Side-chain replacements in a minibinder against Hcp

Hcp is the protein whose stacked rings form the tube of the bacterial type VI secretion system. The target here comes from Pseudomonadota and may represent one domain of the protein.

Target sequence: MAVDAYLQIEGIKGESQDSAHKDWIECLNVHFGIDQPRSPVTSTSGGHTSARADFDDVIVAKLADLSTPLLLQHCAMGKTIPKAKFEFFRADSNGERVRYFEMNLEHVLIGSIKPGLSATGGMQEHFQLKFARMTWKYSQQKISGGAGGSTAGGWDLSANKVVA

The starting binder has 69 residues and presents two helices to Hcp: SDIQEEYRRFLRRMEREFERAKRRFRRRARRENGGGPSAEELRRFLQDFKEKYARDEAEWLRDWMRRNQ

Structure prediction before any mutation:
Amino acid sequence: MAVDAYLQIEGIKGESQDSAHKDWIECLNVHFGIDQPRSPVTSTSGGHTSARADFDDVIVAKLADLSTPLLLQHCAMGKTIPKAKFEFFRADSNGERVRYFEMNLEHVLIGSIKPGLSATGGMQEHFQLKFARMTWKYSQQKISGGAGGSTAGGWDLSANKVVA
Amino acid sequence: SDIQEEYRRFLRRMEREFERAKRRFRRRARRENGGGPSAEELRRFLQDFKEKYARDEAEWLRDWMRRNQ
Repeated sequence: MAVDAYLQIEGIKGESQDSAHKDWIECLNVHFGIDQPRSPVTSTSGGHTSARADFDDVIVAKLADLSTPLLLQHCAMGKTIPKAKFEFFRADSNGERVRYFEMNLEHVLIGSIKPGLSATGGMQEHFQLKFARMTWKYSQQKISGGAGGSTAGGWDLSANKVVA
Repeated sequence: SDIQEEYRRFLRRMEREFERAKRRFRRRARRENGGGPSAEELRRFLQDFKEKYARDEAEWLRDWMRRNQ
């Protein structure tokens, strides 16, 4: 199964065997307040509105794995985690897996964790990440080869303002 | 005892239980419907097992924490 999203939560190891993401959590789906499966990039232009301080939690679906008991324990204890990072991948024109989106969370809390189930996918779960600060970066890949441009943004919910 | 190692054993047990439950469910559907389950029957089966999984996992965690305090 190709992995399109990896998650690193400080202090909580998953089961990824990918050489660049050893022990990261492999994600089946990630939703973060905007339901755009084709483009998870969120606009930072809304940084002037105080109403945007109510960011939706990041929701992660994954297979149950070695991270599960630590996620359960952290959720039950209400334990704050300093940092979490997502990296998102897609195939380029040559079929190579390239990172096109990154999302960093700070002052993270496991807001909930609930079992999920699939007749074909087995034991799953989904959990919510609450956070005080989010930053993100989109990276373009050119068809002709070489790096394209990138754009970045961020928001600090505790300060209710844009983060560069 | 490491919480992750013990969880792996719990998870393997749950996986075996789910496979057995799926086999029983499919056999019942064939007997009663002459074919596969309806979408409604499948949703109910998955929901029922999900509720069992949730209860068993919560119990497992409480038991582990009690033994390791």

The site has two largely nonpolar parts. One comprises target residues Ala64 to Ala76, a loop followed by a helix; the other comprises the strands and connecting loop from target Pro115 to Gln124. All structures and outcomes below are model predictions, and experiments might show different effects on binding. Each variant is made from, and compared with, the incumbent, the best design up to that point. Residues belong to the binder unless assigned to the target.

(1) Ile3Leu and Leu11Gly alter the first helix, where Ile3 touches target Pro69 and Leu11 lies against target Ala64 and Met123. The pair is predicted to destabilize the complex severely, and no reliable binding mode emerges. Glycine removes a hydrophobic side chain and favors helices poorly, making it the likelier cause.

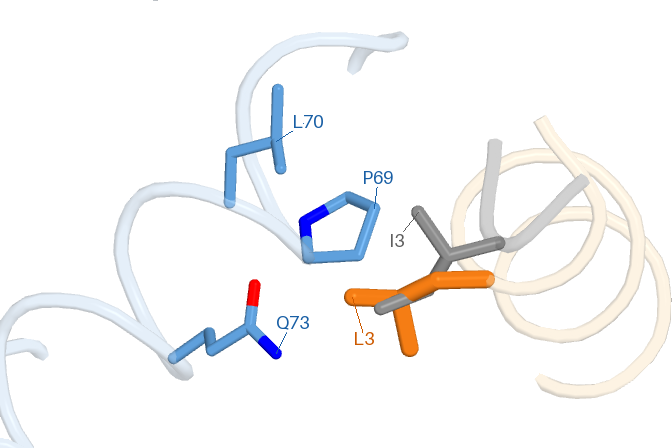
Ile3Leu beside target Pro69, Leu70 and Gln73, with the old side chain gray, the new one orange and target residues blue. Dashes in these pictures mark polar contacts in a single prediction; the text goes by what most predictions agree on, which may be fewer bonds.

(2) Gln4Val replaces a hydrogen-bond partner of the target Leu66 backbone, and Phe18His replaces a ring covering target Leu117, Ser118, Ala119, Gly122 and Met123. Predicted binding is greatly diminished, leaving the binder's position uncertain. Valine's side chain cannot form the hydrogen bond, and histidine may be too polar for that patch.

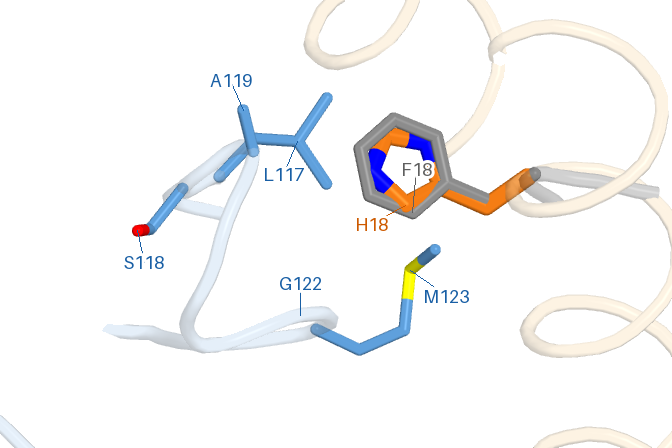
Phe18His, overlaid on the earlier pose, with target Leu117, Ser118, Ala119, Gly122 and Met123.

(3) Arg8Phe and Glu15Ile exchange charged residues for hydrophobic ones. Arg8 rests on target Leu66, while Glu15 only grazes target Met123. The variant is predicted to diminish binding sharply. It has no dependable placement, so contacts cannot explain why.

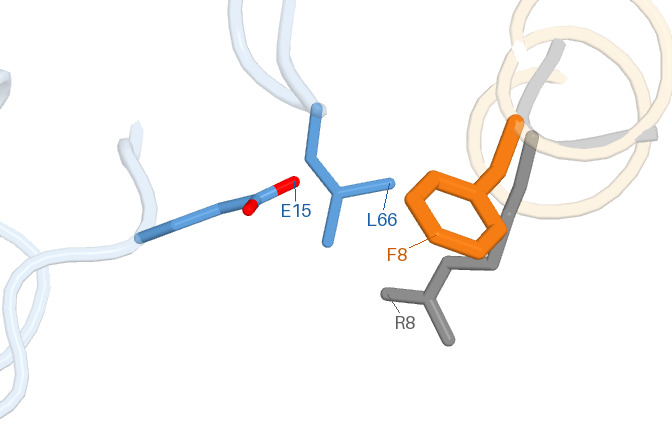
Arg8Phe, overlaid on the earlier pose, with the target's Glu15 and Leu66.

(4) Tyr7Arg and Phe18Gly remove two rings, the first from target Thr68 and Pro69, the second from the patch around target Leu117 and Met123. Strong destabilization is predicted, with no settled arrangement of the chains. Both parts of the site probably lose nonpolar cover at once.

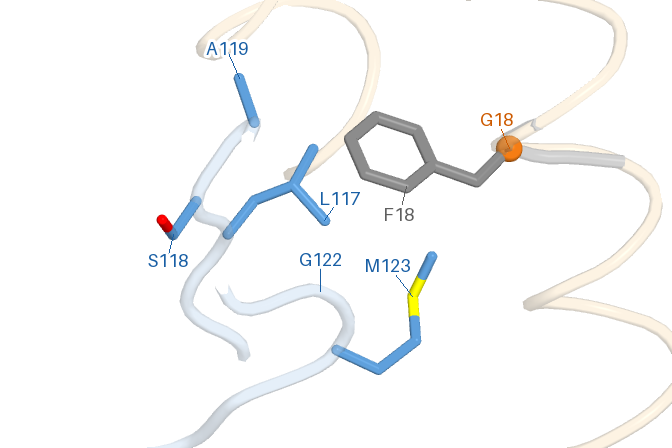
Phe18Gly, overlaid on the earlier pose, with target Leu117, Ser118, Ala119, Gly122 and Met123.

(5) Lys50Val and Tyr53Asn lie in the second helix. Lys50 runs along target Pro115, Gly116 and Leu117, and Tyr53 bridges target Pro115 and Met123. Together they are predicted to diminish binding greatly, and the binder cannot be placed with confidence. Small, polar asparagine is probably a poor substitute for the ring, and neither new residue favors a helix.

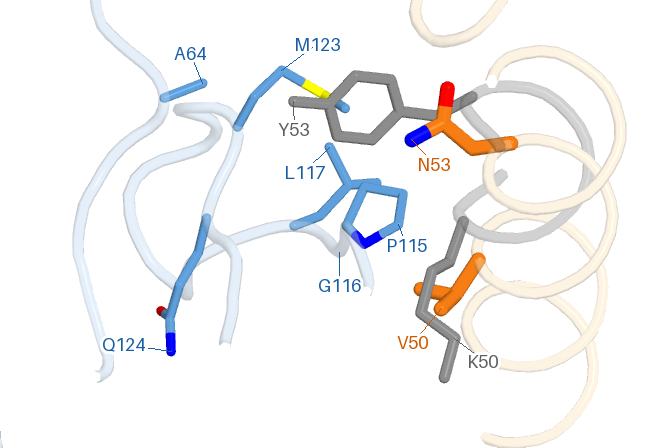
Tyr53Asn and Lys50Val with target Ala64, Pro115, Gly116, Leu117, Met123 and Gln124.

(6) Lys50Ser shortens the side chain along target Pro115 to Leu117, and Leu61Phe enlarges one touching target Leu72. This variant is predicted to stabilize the complex and becomes the incumbent. Ser50 hydrogen-bonds to the target Leu117 backbone, while Phe61 extends from target Leu72 to Gln73 and Ala76. Trp64 also meets target Gln73, although Lys22 loses its hydrogen bond to the target Ala119 backbone. Either the new bond or fuller coverage of the target helix could account for the gain.

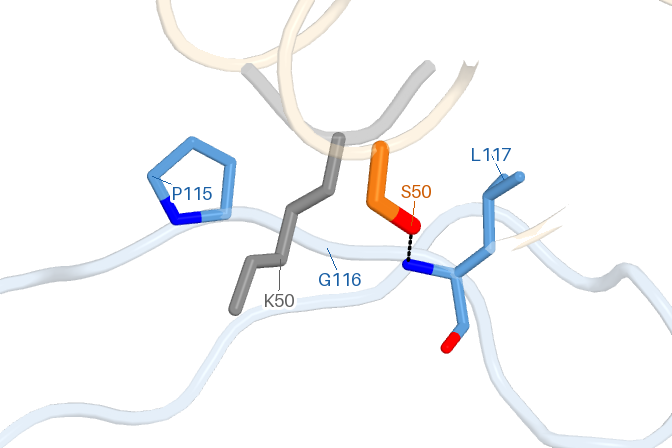
Lys50Ser with target Pro115, Gly116 and Leu117.

(7) Glu15Gln and Glu57Gln neutralize two acids. Glu15 now contacts target Met123, and Glu57 lies against target Leu72 and Pro115, close to target Glu125. The replacements are predicted to boost binding, and both are carried forward. The glutamines keep the same contacts, which suggests an electrostatic benefit: repulsion from target Glu125 disappears, and less charge sits against nonpolar surface.

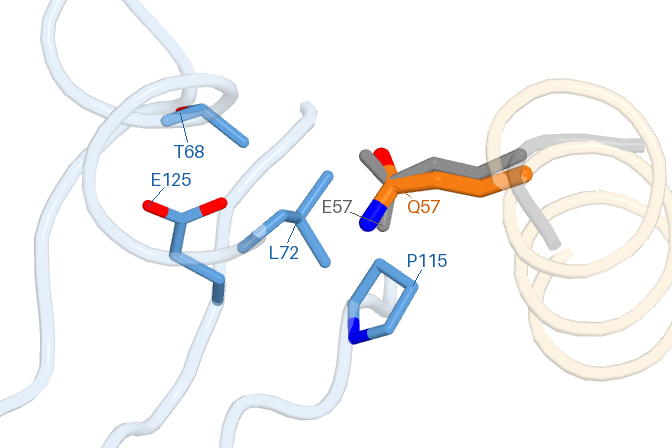
Glu57Gln with target Thr68, Leu72, Pro115 and Glu125.

(8) Tyr53Phe takes the hydroxyl from the ring over target Pro115, Gly116 and Met123, while Gln57Phe alters the contact with target Leu72 and Pro115. The complex is predicted to be strongly destabilized, and no credible pose is found. A second ring one helical turn from residue 53 may cause crowding, though the hydroxyl could also matter.

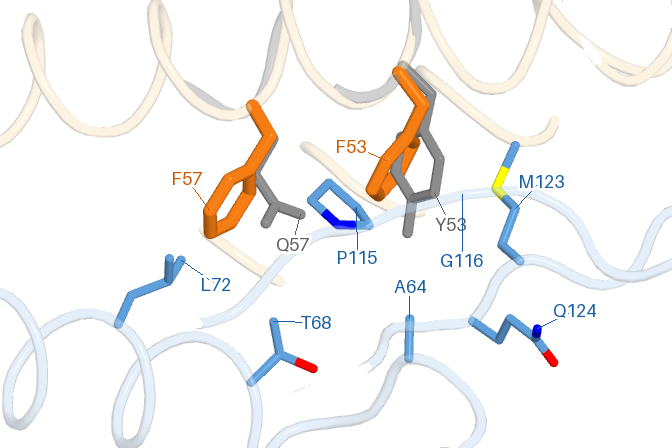
Tyr53Phe and Gln57Phe, overlaid on the earlier pose, with target Ala64, Thr68, Leu72, Pro115, Gly116, Met123 and Gln124.

(9) Tyr53Ala truncates that same tyrosine, and Phe61Leu restores the original residue where the ring spans target Leu72, Gln73 and Ala76. Binding is predicted to diminish steeply. Ala53 reaches only target Pro115, Leu61 only target Leu72, and Phe18 slips off target Gly121 and Met123. The return of the Lys22 hydrogen bond apparently cannot offset the lost packing.

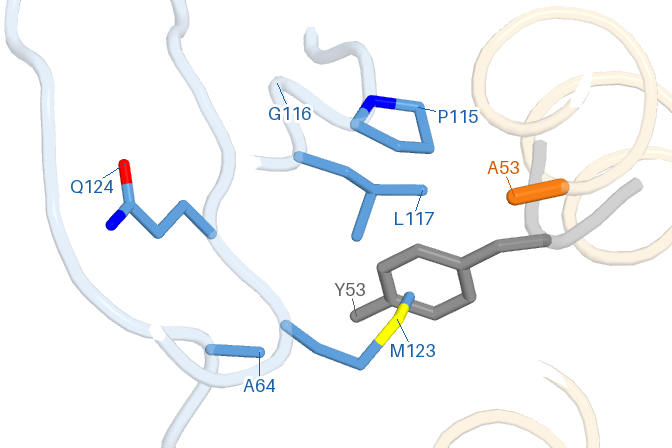
Tyr53Ala with target Ala64, Pro115, Gly116, Leu117, Met123 and Gln124.

(10) Phe18Tyr and Phe49Leu modify two neighbors of target Leu117, of which Phe18 also touches target Gly121 and Met123. Predicted binding is essentially unchanged, and the incumbent stays. Tyr18 retains only target Met123, while Leu49 keeps target Leu117. Ser50 and Tyr53 now also lean on that leucine, perhaps compensating.

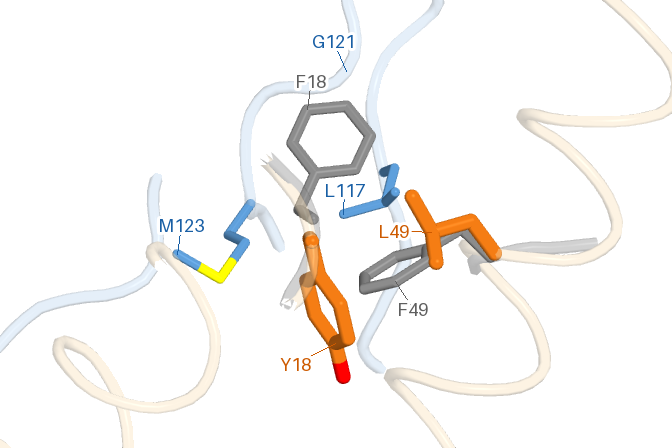
Phe18Tyr and Phe49Leu with target Leu117, Gly121 and Met123.

(11) Glu19Lys and Leu42Trp replace residues with no persistent target contact. The pair is predicted to stabilize the complex, giving a new incumbent. Trp42 hydrogen-bonds to the target Ala119 backbone, and Leu46 gains contact with target Leu117. Lys19 remains off the interface, so an indole securing the target loop is the more direct explanation, although the charge reversal may contribute.

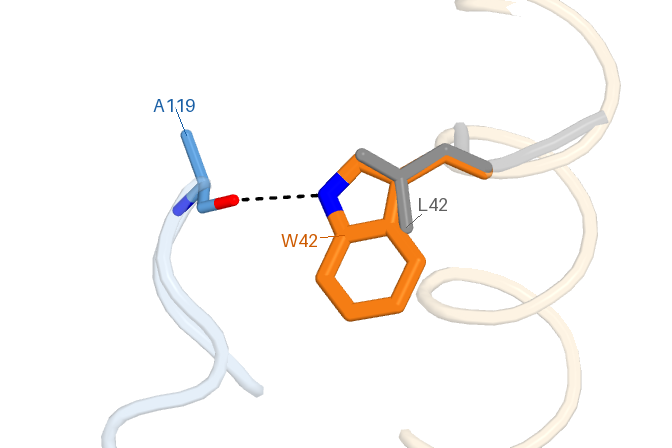
Leu42Trp with target Ala119.

(12) Gln4His alters the residue that hydrogen-bonds to the target Leu66 backbone and touches target Leu70. Phe61Trp enlarges the ring on target Leu72, Gln73 and Ala76. The prediction is a large destabilization. Both new residues preserve their predecessors' contacts, but Ile3 and Trp64 leave target Gln73, and Arg8 leaves target Leu66. The bulkier indole may displace its neighbors.

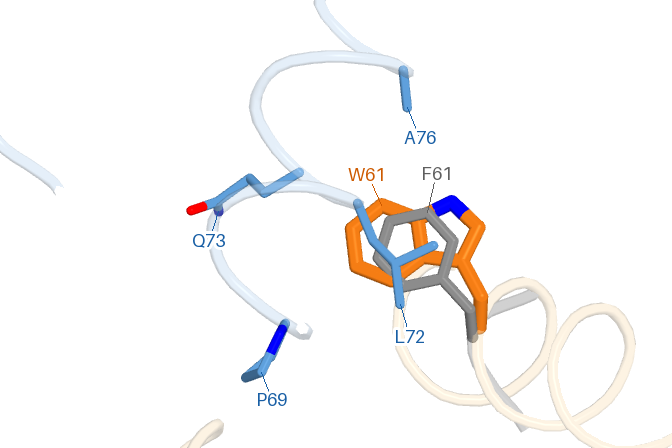
Phe61Trp with target Pro69, Leu72, Gln73 and Ala76.

(13) Gln4Ala removes the amide bonded to the target Leu66 backbone, and Leu46Ile reshapes a side chain lying on target Leu117 and Ala119. This combination is predicted to diminish binding. Ala4 merely brushes target Leu66 and Pro69, Ile46 loses target Ala119, and Arg8 and Phe18 also give up contacts. The missing hydrogen bond and looser packing plausibly share the cost.

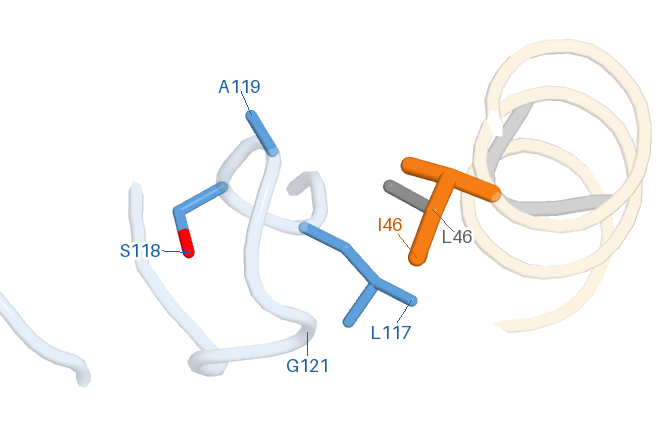
Leu46Ile with target Leu117, Ser118, Ala119 and Gly121.

(14) Phe49Gln and Ala54Lys put polar residues where Phe49 meets target Leu117 and Ala54 meets target Pro115. No appreciable change in binding is predicted, and neither is retained. Gln49 scarcely reaches target Leu117, but Ser50 and Tyr53 again close against it, and Lys54 keeps the proline contact. Both positions appear tolerant.

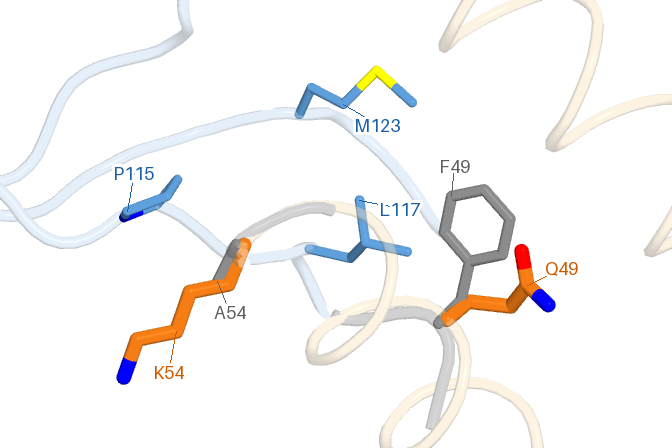
Phe49Gln and Ala54Lys with target Pro115, Leu117 and Met123.

(15) Leu11Trp and Leu46Tyr enlarge the leucines facing target Ala64 and Met123, and target Leu117 and Ala119, respectively. They are predicted to destabilize the complex greatly. Tyr46 adds target Thr120 and Gly121, but Trp11 loses target Ala64, Trp42 loses its hydrogen bond, and Gln4 and Arg8 no longer lie against target Leu66. The added bulk probably disturbs the fit at both parts of the site.

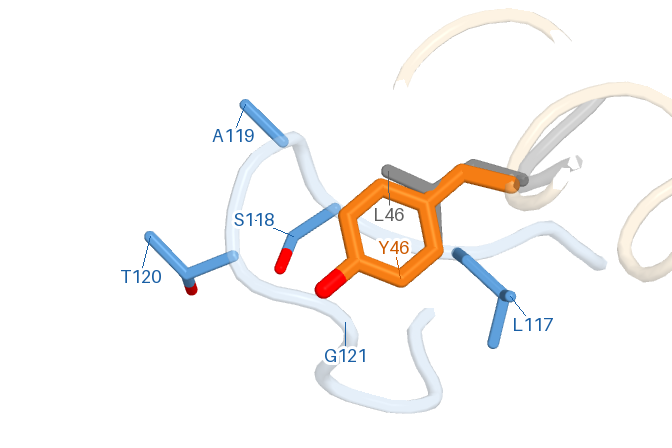
Leu46Tyr with target Leu117, Ser118, Ala119, Thr120 and Gly121.

(16) Ile3Met changes the contact with target Pro69 and Gln73, and Ala54Glu places an acid beside target Pro115. Predicted stability stays about level, so the incumbent stands. Met3 keeps both partners and Glu54 adds target Lys114, while Gln4 leaves target Leu70 and Arg8 leaves target Leu66. Methionine seems an adequate nonpolar substitute, and position 54 accepts either charge.

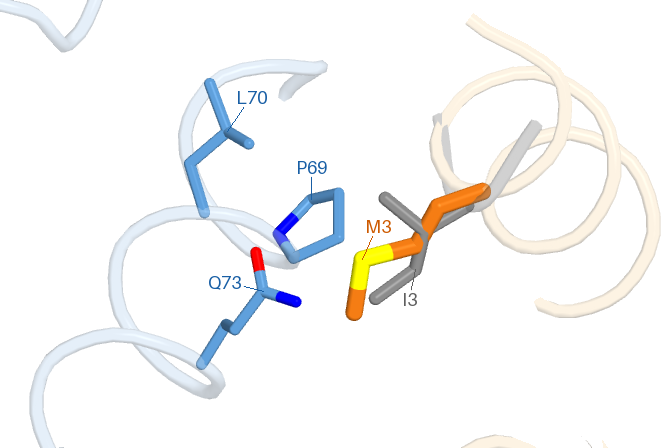
Ile3Met with target Pro69, Leu70 and Gln73.

(17) Ile3Thr and Phe61Trp replace two residues sharing target Gln73, with Ile3 also on target Pro69 and Phe61 on target Leu72 and Ala76. A large loss of stability is predicted, without a trustworthy pose. Tryptophan at 61 again accompanies a loss, though threonine's reduced nonpolar surface may also be responsible.

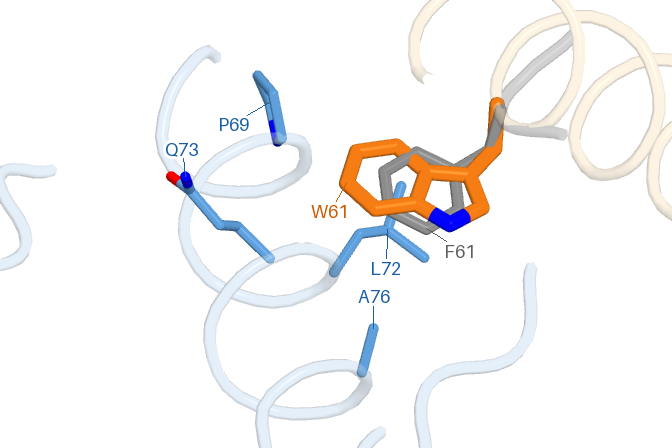
Phe61Trp with target Pro69, Leu72, Gln73 and Ala76.

(18) Ile3Gln and Phe61Tyr add polar groups at the same two contacts with the target helix. The variant is predicted to diminish binding drastically, and its placement is unresolved. Burying an amide or hydroxyl without a partner could be costly here.

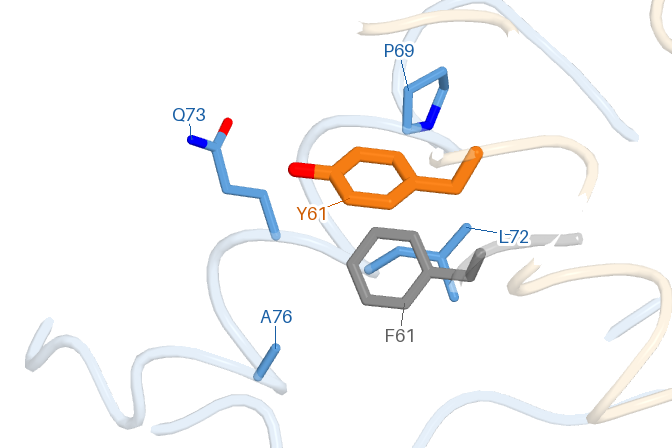
Phe61Tyr with target Pro69, Leu72, Gln73 and Ala76.

(19) Phe18Arg replaces the ring on target Leu117, Gly121 and Met123, and Tyr53Met the ring on target Pro115, Gly116 and Met123. Severe destabilization is predicted, and the binder shifts. Arg18 hydrogen-bonds to the target Thr120 backbone, and Met53 moves to target Gly122 and Met123, while Ile3, Gln4 and Leu11 lose contacts. The two rings probably help hold the binder in register.

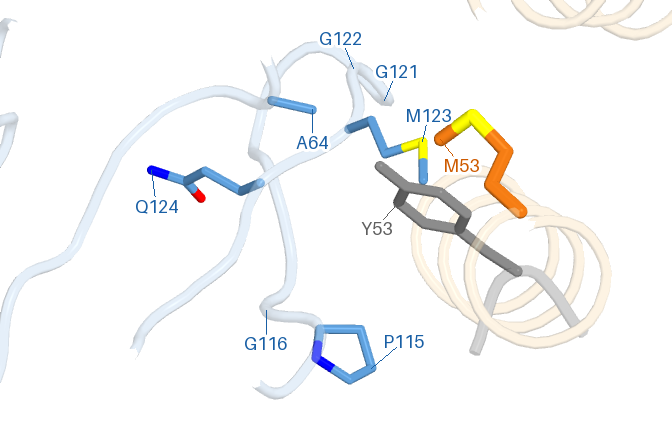
Tyr53Met with target Ala64, Pro115, Gly116, Gly121, Gly122, Met123 and Gln124.

The best design overall is variant 11, which carries Glu15Gln, Glu19Lys, Leu42Trp, Lys50Ser, Glu57Gln and Leu61Phe. Its interface is modelled with confidence, and it is predicted to bind far better than the starting design.

Final sequence: SDIQEEYRRFLRRMQREFKRAKRRFRRRARRENGGGPSAEEWRRFLQDFSEKYARDQAEWFRDWMRRNQ

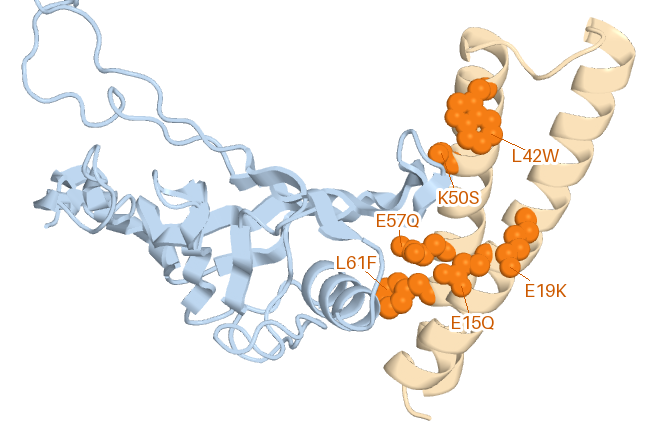
The final complex, with the target pale blue, the binder pale orange and side chains that differ from the start as orange spheres.

Because every variant pairs two replacements, individual preferences remain inferences. The predictions favor closely fitted nonpolar cover: isoleucine or methionine at 3, Tyr7 and Phe61 on the target helix, and Leu11, phenylalanine or tyrosine at 18, Leu46 and Tyr53 around target Pro115, Leu117 and Met123. They also favor hydrogen bonds to the target backbone, from Gln4 to target Leu66, Trp42 to target Ala119 and Ser50 to target Leu117, along with neutral glutamines at 15 and at 57, near target Glu125. Positions 49 and 54 allow considerable freedom. The changes to avoid, on these predictions, are loss of the rings at 7, 18 and 53, polar residues at 3, and side chains larger than those retained at 11, 46, 57 and 61.